Mutating a minibinder against a Gemmata VRR-NUC domain protein

The binder covers a largely hydrophobic patch of strands, bordered by loops and charged side chains, on a VRR-NUC domain protein from Gemmata. It is a 66-residue minibinder that lays two helices across this surface. All structures and binding outcomes here are computed predictions, not measurements.

Target sequence: MGARIKKTLEKEVQATCVAWLEWWGALPIRTNSGSMKIGKRFVRFNDEEGCGDVLCCLPDGGRFLSLELKKPGPDTTSSARKRKQAGHRKRVRARGGLAIVATSLDELRAGLMAAGYDIANKYELIEPVEQGSAA

Starting binder: SERLRRALRKLRDILRALQRRLRRVEENPGPGAEPAIAGFRFMIRIARSQIRAVEEAIREEERAAQ

Predicted starting complex, target first:
């Protein structure tokens, strides 16, 4: 655990992943970027329990991705929260979406590659179904 | 603030892109259309909620500046 890698902030990893996804041809949305206190209340704009940190419309057909980002090292997430996160991933997969848990951009890219995506090249925006040429 | 207004413009652009993709799939469905439609609708709901939250934050800033 060297001083330069002592701790990678989750927000820094999230920003890196979002930037790469945008470059790559996806449409990512952060799920907590708009959470704010208004007066004494925390305004929650997402009612999906256990939702990933980044939701994404993937290139090549528009397949849904839920991306959960975790810090490297020991996982301190409560058992109740882990169950909600696992439930969310199960619901995503049941509907044909992709659910990835990653601690880095490299892990995100590996998960996408395992799902059959070309991570080396940028995708062009393609209509979701069939990706065929419009006639 | 300018930061909030940039975030709002980006969210609106994303919302429009999602709506265009949803319309295209709905107009020409094929194999796999159902999970894509479900994903687009979920993301559109999230984007709209984020837009409302940012718009409210901007209104609160404007009131505080008066």
């Amino acid at each position: 655990m060297g001083a330069r890698i002592k701790k990678t902030l989750e927000k820094e990893v999230q920003a890196t992943c979002v930037a790469w996804l945008e470059w790559w041809g996806a449409l990512p949305i952060r799920t907590n970027s708009g959470s704010m206190k208004i007066g004494k209340r925390f305004v929650r704009f997402n009612d999906e329990e256990g939702c990933g940190d980044v939701l994404c419309c993937l290139p090549d057909g528009g397949r849904f991705l839920s991306l959960e980002l975790k810090k490297p090292g020991p996982d301190t997430t409560s058992s109740a929260r882990k169950r909600k996160q696992a439930g969310h991933r199960k619901r995503v997969r049941a509907r044909g979406g992709l659910a990835i848990v990653a601690t880095s951009l490299d892990e995100l890219r590996a998960g996408l590659m395992a799902a059959g995506y070309d991570i080396a090249n940028k995708y062009e925006l393609i209509e979701p179904v069939e990706q065929g040429s419009a006639a | 603030s300018e930061r909030l207004r940039r975030a709002l413009r980006k969210l609106r652009d994303i919302l429009r892109a999602l709506q265009r993709r949803l319309r295209r799939v709905e107009e020409n469905p094929g194999p796999g259309a159902e999970p894509a439609i479900a994903g687009f609708r979920f993301m559109i709901r999230i984007a709209r909620s984020q837009i409302r939250a940012v718009e409210e934050a901007i209104r609160e800033e404007e009131r505080a500046a008066q």

Each mutant is made from, and compared with, the incumbent, meaning the best design so far. Mutations always refer to the binder.

Q: What verdict would you give L18F for binding the target?

A: Very unfavourable; predicted binding drops sharply. In helix 1, Leu18 only grazes the target's Leu27, Ile29 and Cys57. With phenylalanine no reliable binding arrangement emerges, which suggests too little room for a rigid ring.

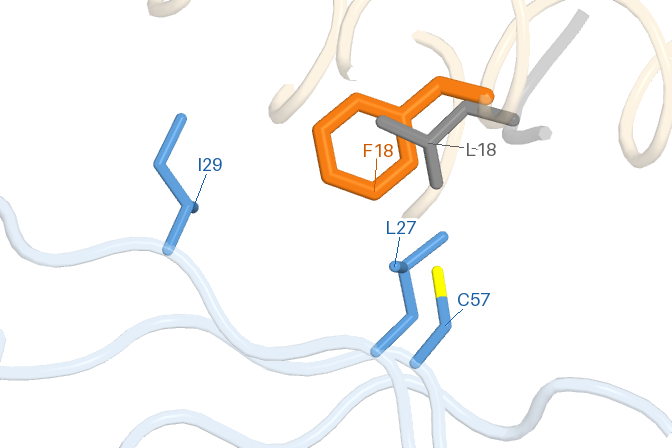
L18F beside target Leu27, Ile29 and Cys57, with the old side chain gray, the new one orange and target residues blue. Each close-up shows one of several predicted models, with close polar atoms joined by dashes; a bond that most other predictions lack is treated as absent in the text.

Q: Does M43I make the binder–target association less stable?

A: Yes, the modelled association becomes less stable. Met43, in helix 2, nestles among target Ile29, Leu55, Cys56, Cys57 and Phe64. Isoleucine loses Ile29, while the binder's Ile14 and Arg21 lose target Ile29 and Cys57, respectively. A shorter, branched chain probably fills this hollow less well.

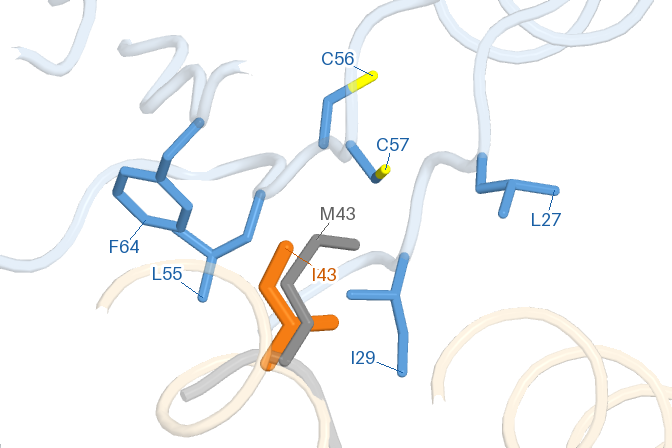
M43I among target Ile29, Leu55, Cys56, Cys57 and Phe64.

Q: Would you expect M43V to destabilise the complex?

A: Yes, the complex is predicted to be destabilised. Valine keeps target Ile29, Cys57 and Phe64 but misses Leu55 and Cys56, and the binder's Arg21 again loses Cys57. Methionine's reach appears to matter.

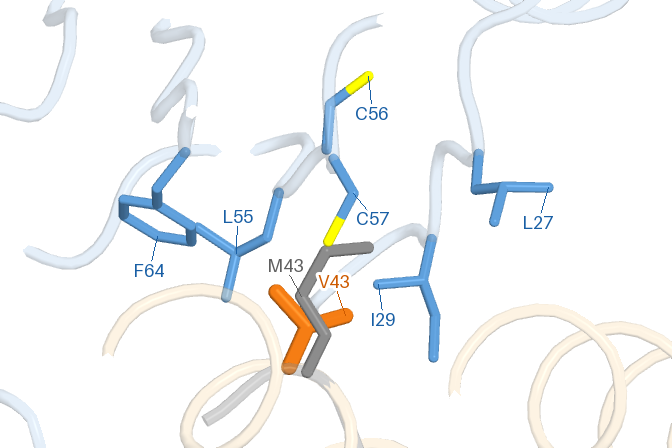
M43V among target Ile29, Leu55, Cys56, Cys57 and Phe64.

Q: Is M43W+A57L deleterious to binding?

A: Yes, it is predicted to be severely deleterious, and the binder finds no convincing placement. Ala57, further along helix 2, has no lasting target contact. Tryptophan crowding the Met43 hollow is therefore plausible, but the two mutations are not tested separately.

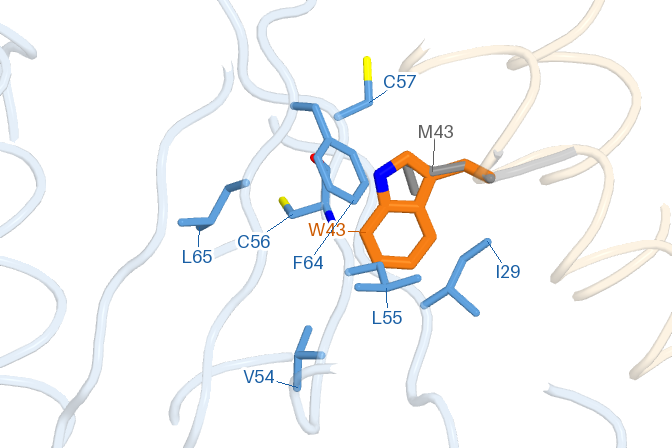
M43W, overlaid on the incumbent's pose, near target Ile29, Leu55, Cys57 and Phe64.

Q: Is K10D a neutral change as far as binding goes?

A: No, it is computed to be detrimental. Lys10, in helix 1, forms a salt bridge with target Glu22, whereas the aspartate mutant cannot be placed with confidence. The likely cause is that like charges replace an attractive pair.

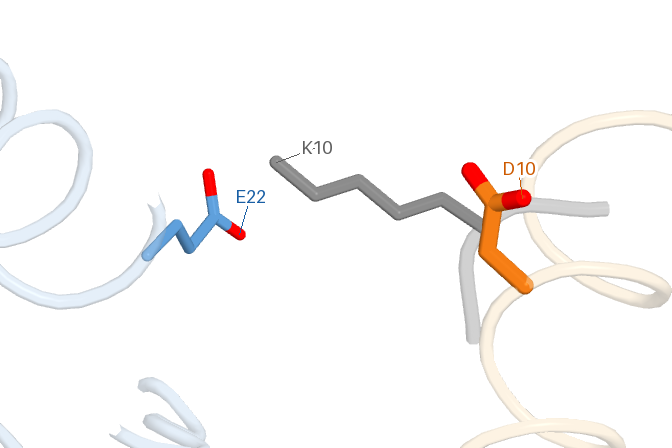
K10D beside target Glu22.

Q: If the F42W mutant were built, would it beat the incumbent?

A: Probably not; it is expected to fall short. Phe42, in helix 2, rests on target Glu48, Leu55 and Phe64. Tryptophan keeps these and adds Cys51 and His88, while the binder's Arg21 gains target Ile126. The contacts do not explain the decline.

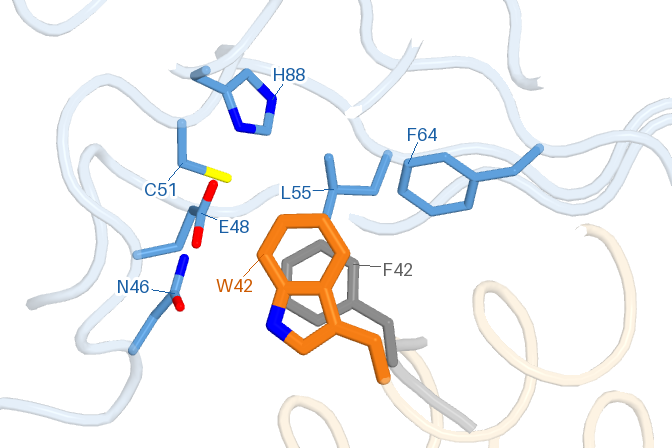
F42W among target Glu48, Cys51, Leu55, Phe64 and His88.

Q: What is your verdict on Q50K?

A: Favourable; predicted binding goes up, and Q50K is carried forward. At this helix 2 position, both side chains hydrogen-bond to the backbone of target Arg30 and lie against Phe45. Elsewhere, binder Arg21, Pro35 and Phe42 lose target Cys57, Gly96 and Glu48, respectively. The contacts leave the gain unexplained, though a charged amine may be a better partner for a backbone carbonyl.

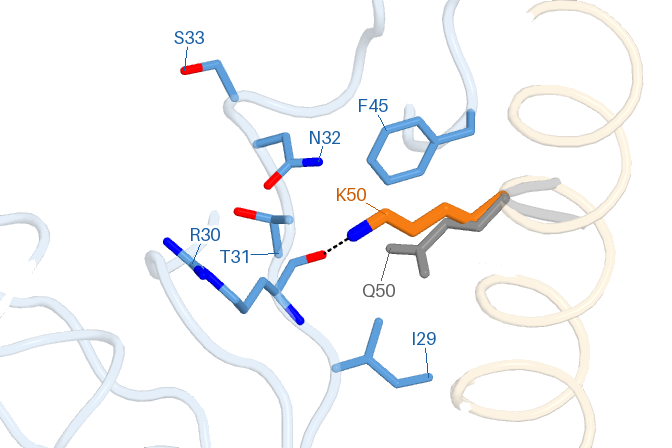
Q50K beside target Arg30, Asn32 and Phe45.

Q: Does K10E make the association less stable?

A: Yes, computed stability falls. Glutamate gives up the salt bridge to target Glu22, and the binder's Arg21 loses a hydrogen bond to the backbone of target Gly25. Binder Phe42 regains target Glu48 and binder Arg45 pairs with target Asp47, without making up the difference. Both acidic replacements thus point to a preference for positive charge here.

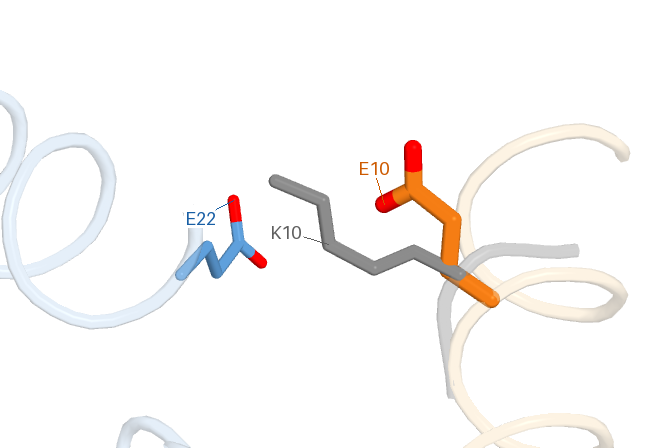
K10E beside target Glu22.

Q: Would you expect I14S+I46Q to destabilise the complex?

A: Yes, the prediction is strong destabilisation, with no dependable bound structure. Ile14 in helix 1 leans on target Ile29, and Ile46 in helix 2 on target Asn46. Polar replacements presumably weaken hydrophobic packing, although neither mutation can be blamed individually.

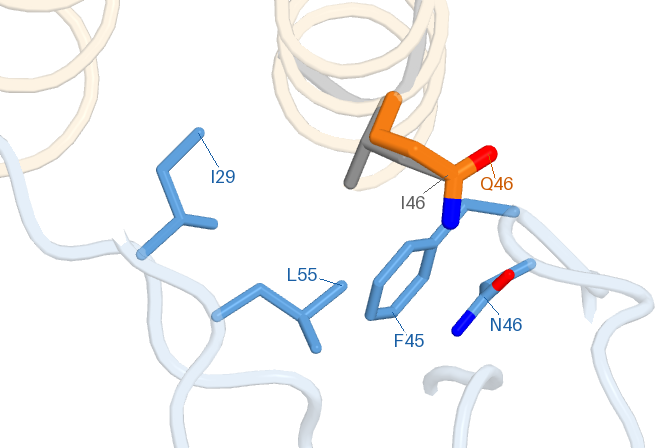
I46Q, overlaid on the incumbent's pose, near target Ile29, Phe45, Asn46 and Leu55.

Q: Is F42Y deleterious to binding?

A: No; it is predicted to be advantageous, and it joins Q50K in the incumbent. Tyrosine preserves the ring's packing against target Leu55 and Phe64 and adds a hydrogen bond to Asn46. The binder's Lys50 also gains one to target Asn32. A small polar addition seems to suit this site better than tryptophan's bulk.

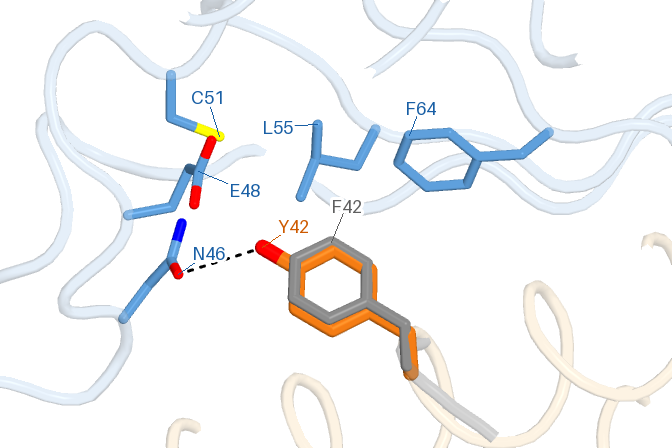
F42Y beside target Asn46, Leu55 and Phe64.

Q: Is V25T+F40M neutral for binding?

A: No, the pair is modelled as beneficial, and both mutations are kept. Position 25, in helix 1, has no persistent target contact before or after. In helix 2, Phe40 touches target Cys57 and Gly62, while Met40 keeps only Cys57. The binder's Arg21 gains a hydrogen bond to the backbone of target Leu58. The helices may settle differently, but neither mutation can be credited alone.

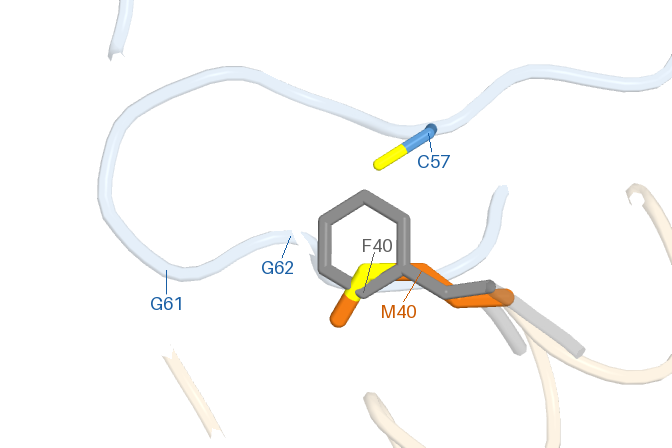
F40M beside target Cys57, Gly61 and Gly62.

Q: If the R20L mutant were built, would it beat the incumbent?

A: Probably not; they are predicted to be about even. Arg20, in helix 1, lies against target Glu127, while leucine meets neighbouring Ile126 instead. One contact apparently substitutes for the other.

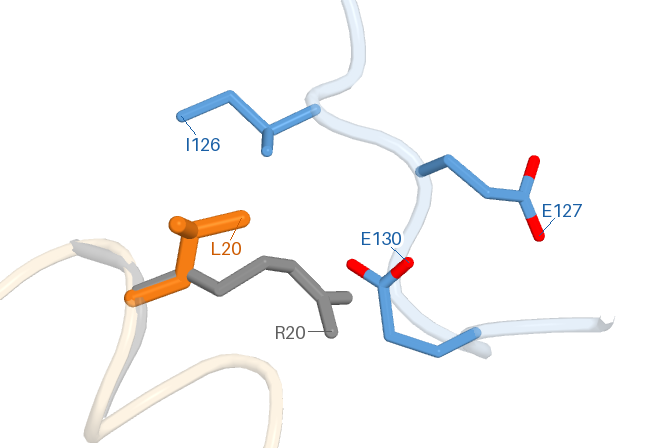
R20L near target Ile126, Glu127 and Glu130.

Q: What verdict would you give M43F?

A: Very unfavourable; computed binding falls steeply. Methionine's fit among target Ile29, Leu55, Cys56, Cys57 and Phe64 gives way to an uncertain placement. Together with the isoleucine, valine and tryptophan mutants, this suggests a hollow suited to a long, slender, flexible chain.

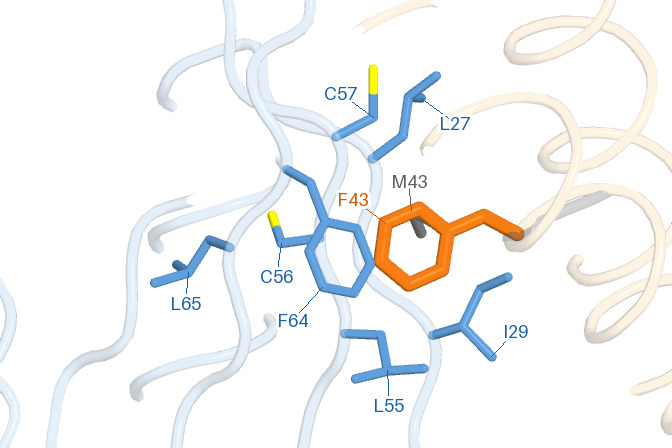
M43F, overlaid on the incumbent's pose, near target Ile29, Leu55, Cys57 and Phe64.

Q: Does I46L make the association less stable?

A: No, modelled stability is about the same, and Ile46 stays. Leucine keeps target Phe45 and Asn46 and also reaches Ile29. Either hydrophobic isomer seems to fill the space adequately.

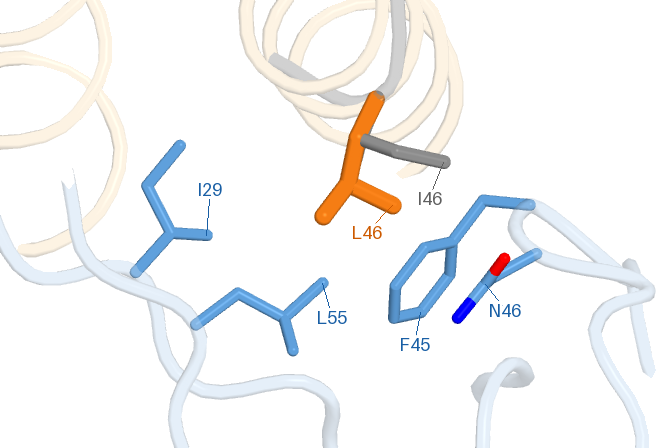
I46L beside target Ile29, Phe45 and Asn46.

Q: Would you expect A17K to destabilise the complex?

A: No, predicted stability hardly changes, so Ala17 remains. Both side chains contact target Leu27 from helix 1. Lysine's hydrocarbon stem may stand in for alanine while its charge faces water.

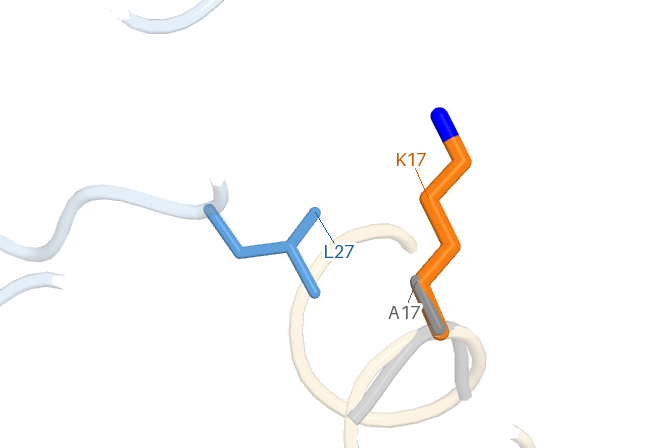
A17K beside target Leu27.

Q: Is R20K deleterious to binding?

A: No, it is predicted to be neutral, and Arg20 stays. Lysine retains the packing against target Glu127 and adds a salt bridge to it, which may be too exposed to contribute much.

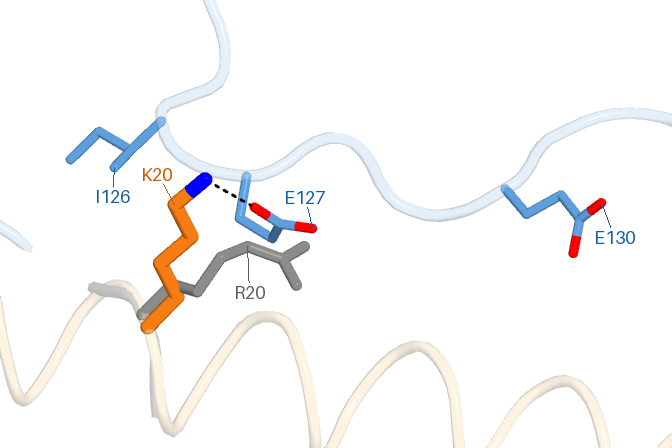
R20K near target Ile126, Glu127 and Glu130.

Q: Is R21P+G39I a neutral change?

A: No, it is computed to be highly detrimental, leaving no trustworthy binding mode. Arg21, in helix 1, lies across target Leu27 and Cys57 and bonds to the Leu58 backbone, while Gly39, in helix 2, just brushes target Phe64. Proline could disrupt its helix and isoleucine could crowd the interface; either or both may be responsible.

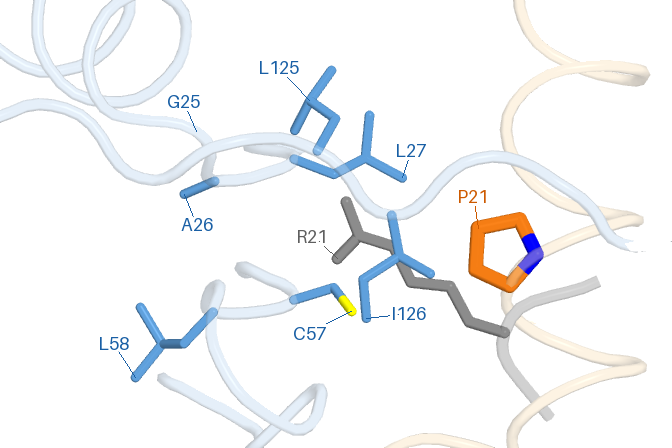
R21P near target Leu27, Cys57 and Leu58.

Q: If the R24K mutant were built, would it beat the incumbent?

A: Probably not; their predicted binding is about equal, and Arg24 stays. From helix 1, arginine touches target Ile126 and Glu127 and hydrogen-bonds to the Ile126 backbone. Lysine keeps only Glu127, suggesting that the other interactions are dispensable.

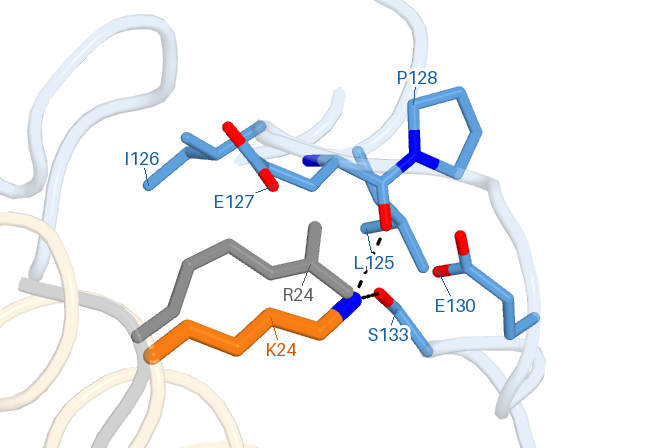
R24K near target Ile126, Glu127 and Pro128.

The best design overall carries V25T+F40M+F42Y+Q50K and is predicted to bind far better than the starting binder.

Final binder: SERLRRALRKLRDILRALQRRLRRTEENPGPGAEPAIAGMRYMIRIARSKIRAVEEAIREEERAAQ

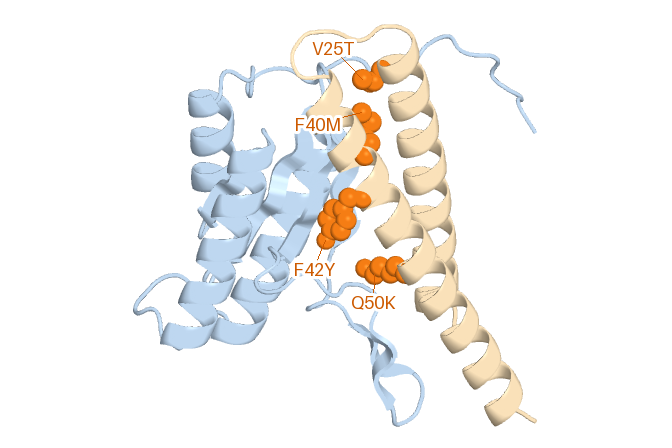
The final complex, with the target pale blue, the binder pale orange and the side chains changed by V25T+F40M+F42Y+Q50K as orange spheres.

The predictions favour a binder centred on Met43, whose flexible hydrophobic chain fits among target Ile29, Leu55, Cys56, Cys57 and Phe64. Around it, they favour Tyr42 for packing and hydrogen bonding to target Asn46, Lys50 for bonding to the target's Arg30 backbone and Asn32, and a positive Lys10 opposite target Glu22.

On the weaker evidence of paired mutations, they also favour Thr25 with Met40, hydrophobic side chains at binder positions 14 and 46, and keeping Arg21 with Gly39. Position 46 accepts leucine, and positions 17, 20 and 24 tolerate the replacements tried. The predictions argue against branched or aromatic residues at 43, phenylalanine at 18, tryptophan at 42 and negative charge at 10.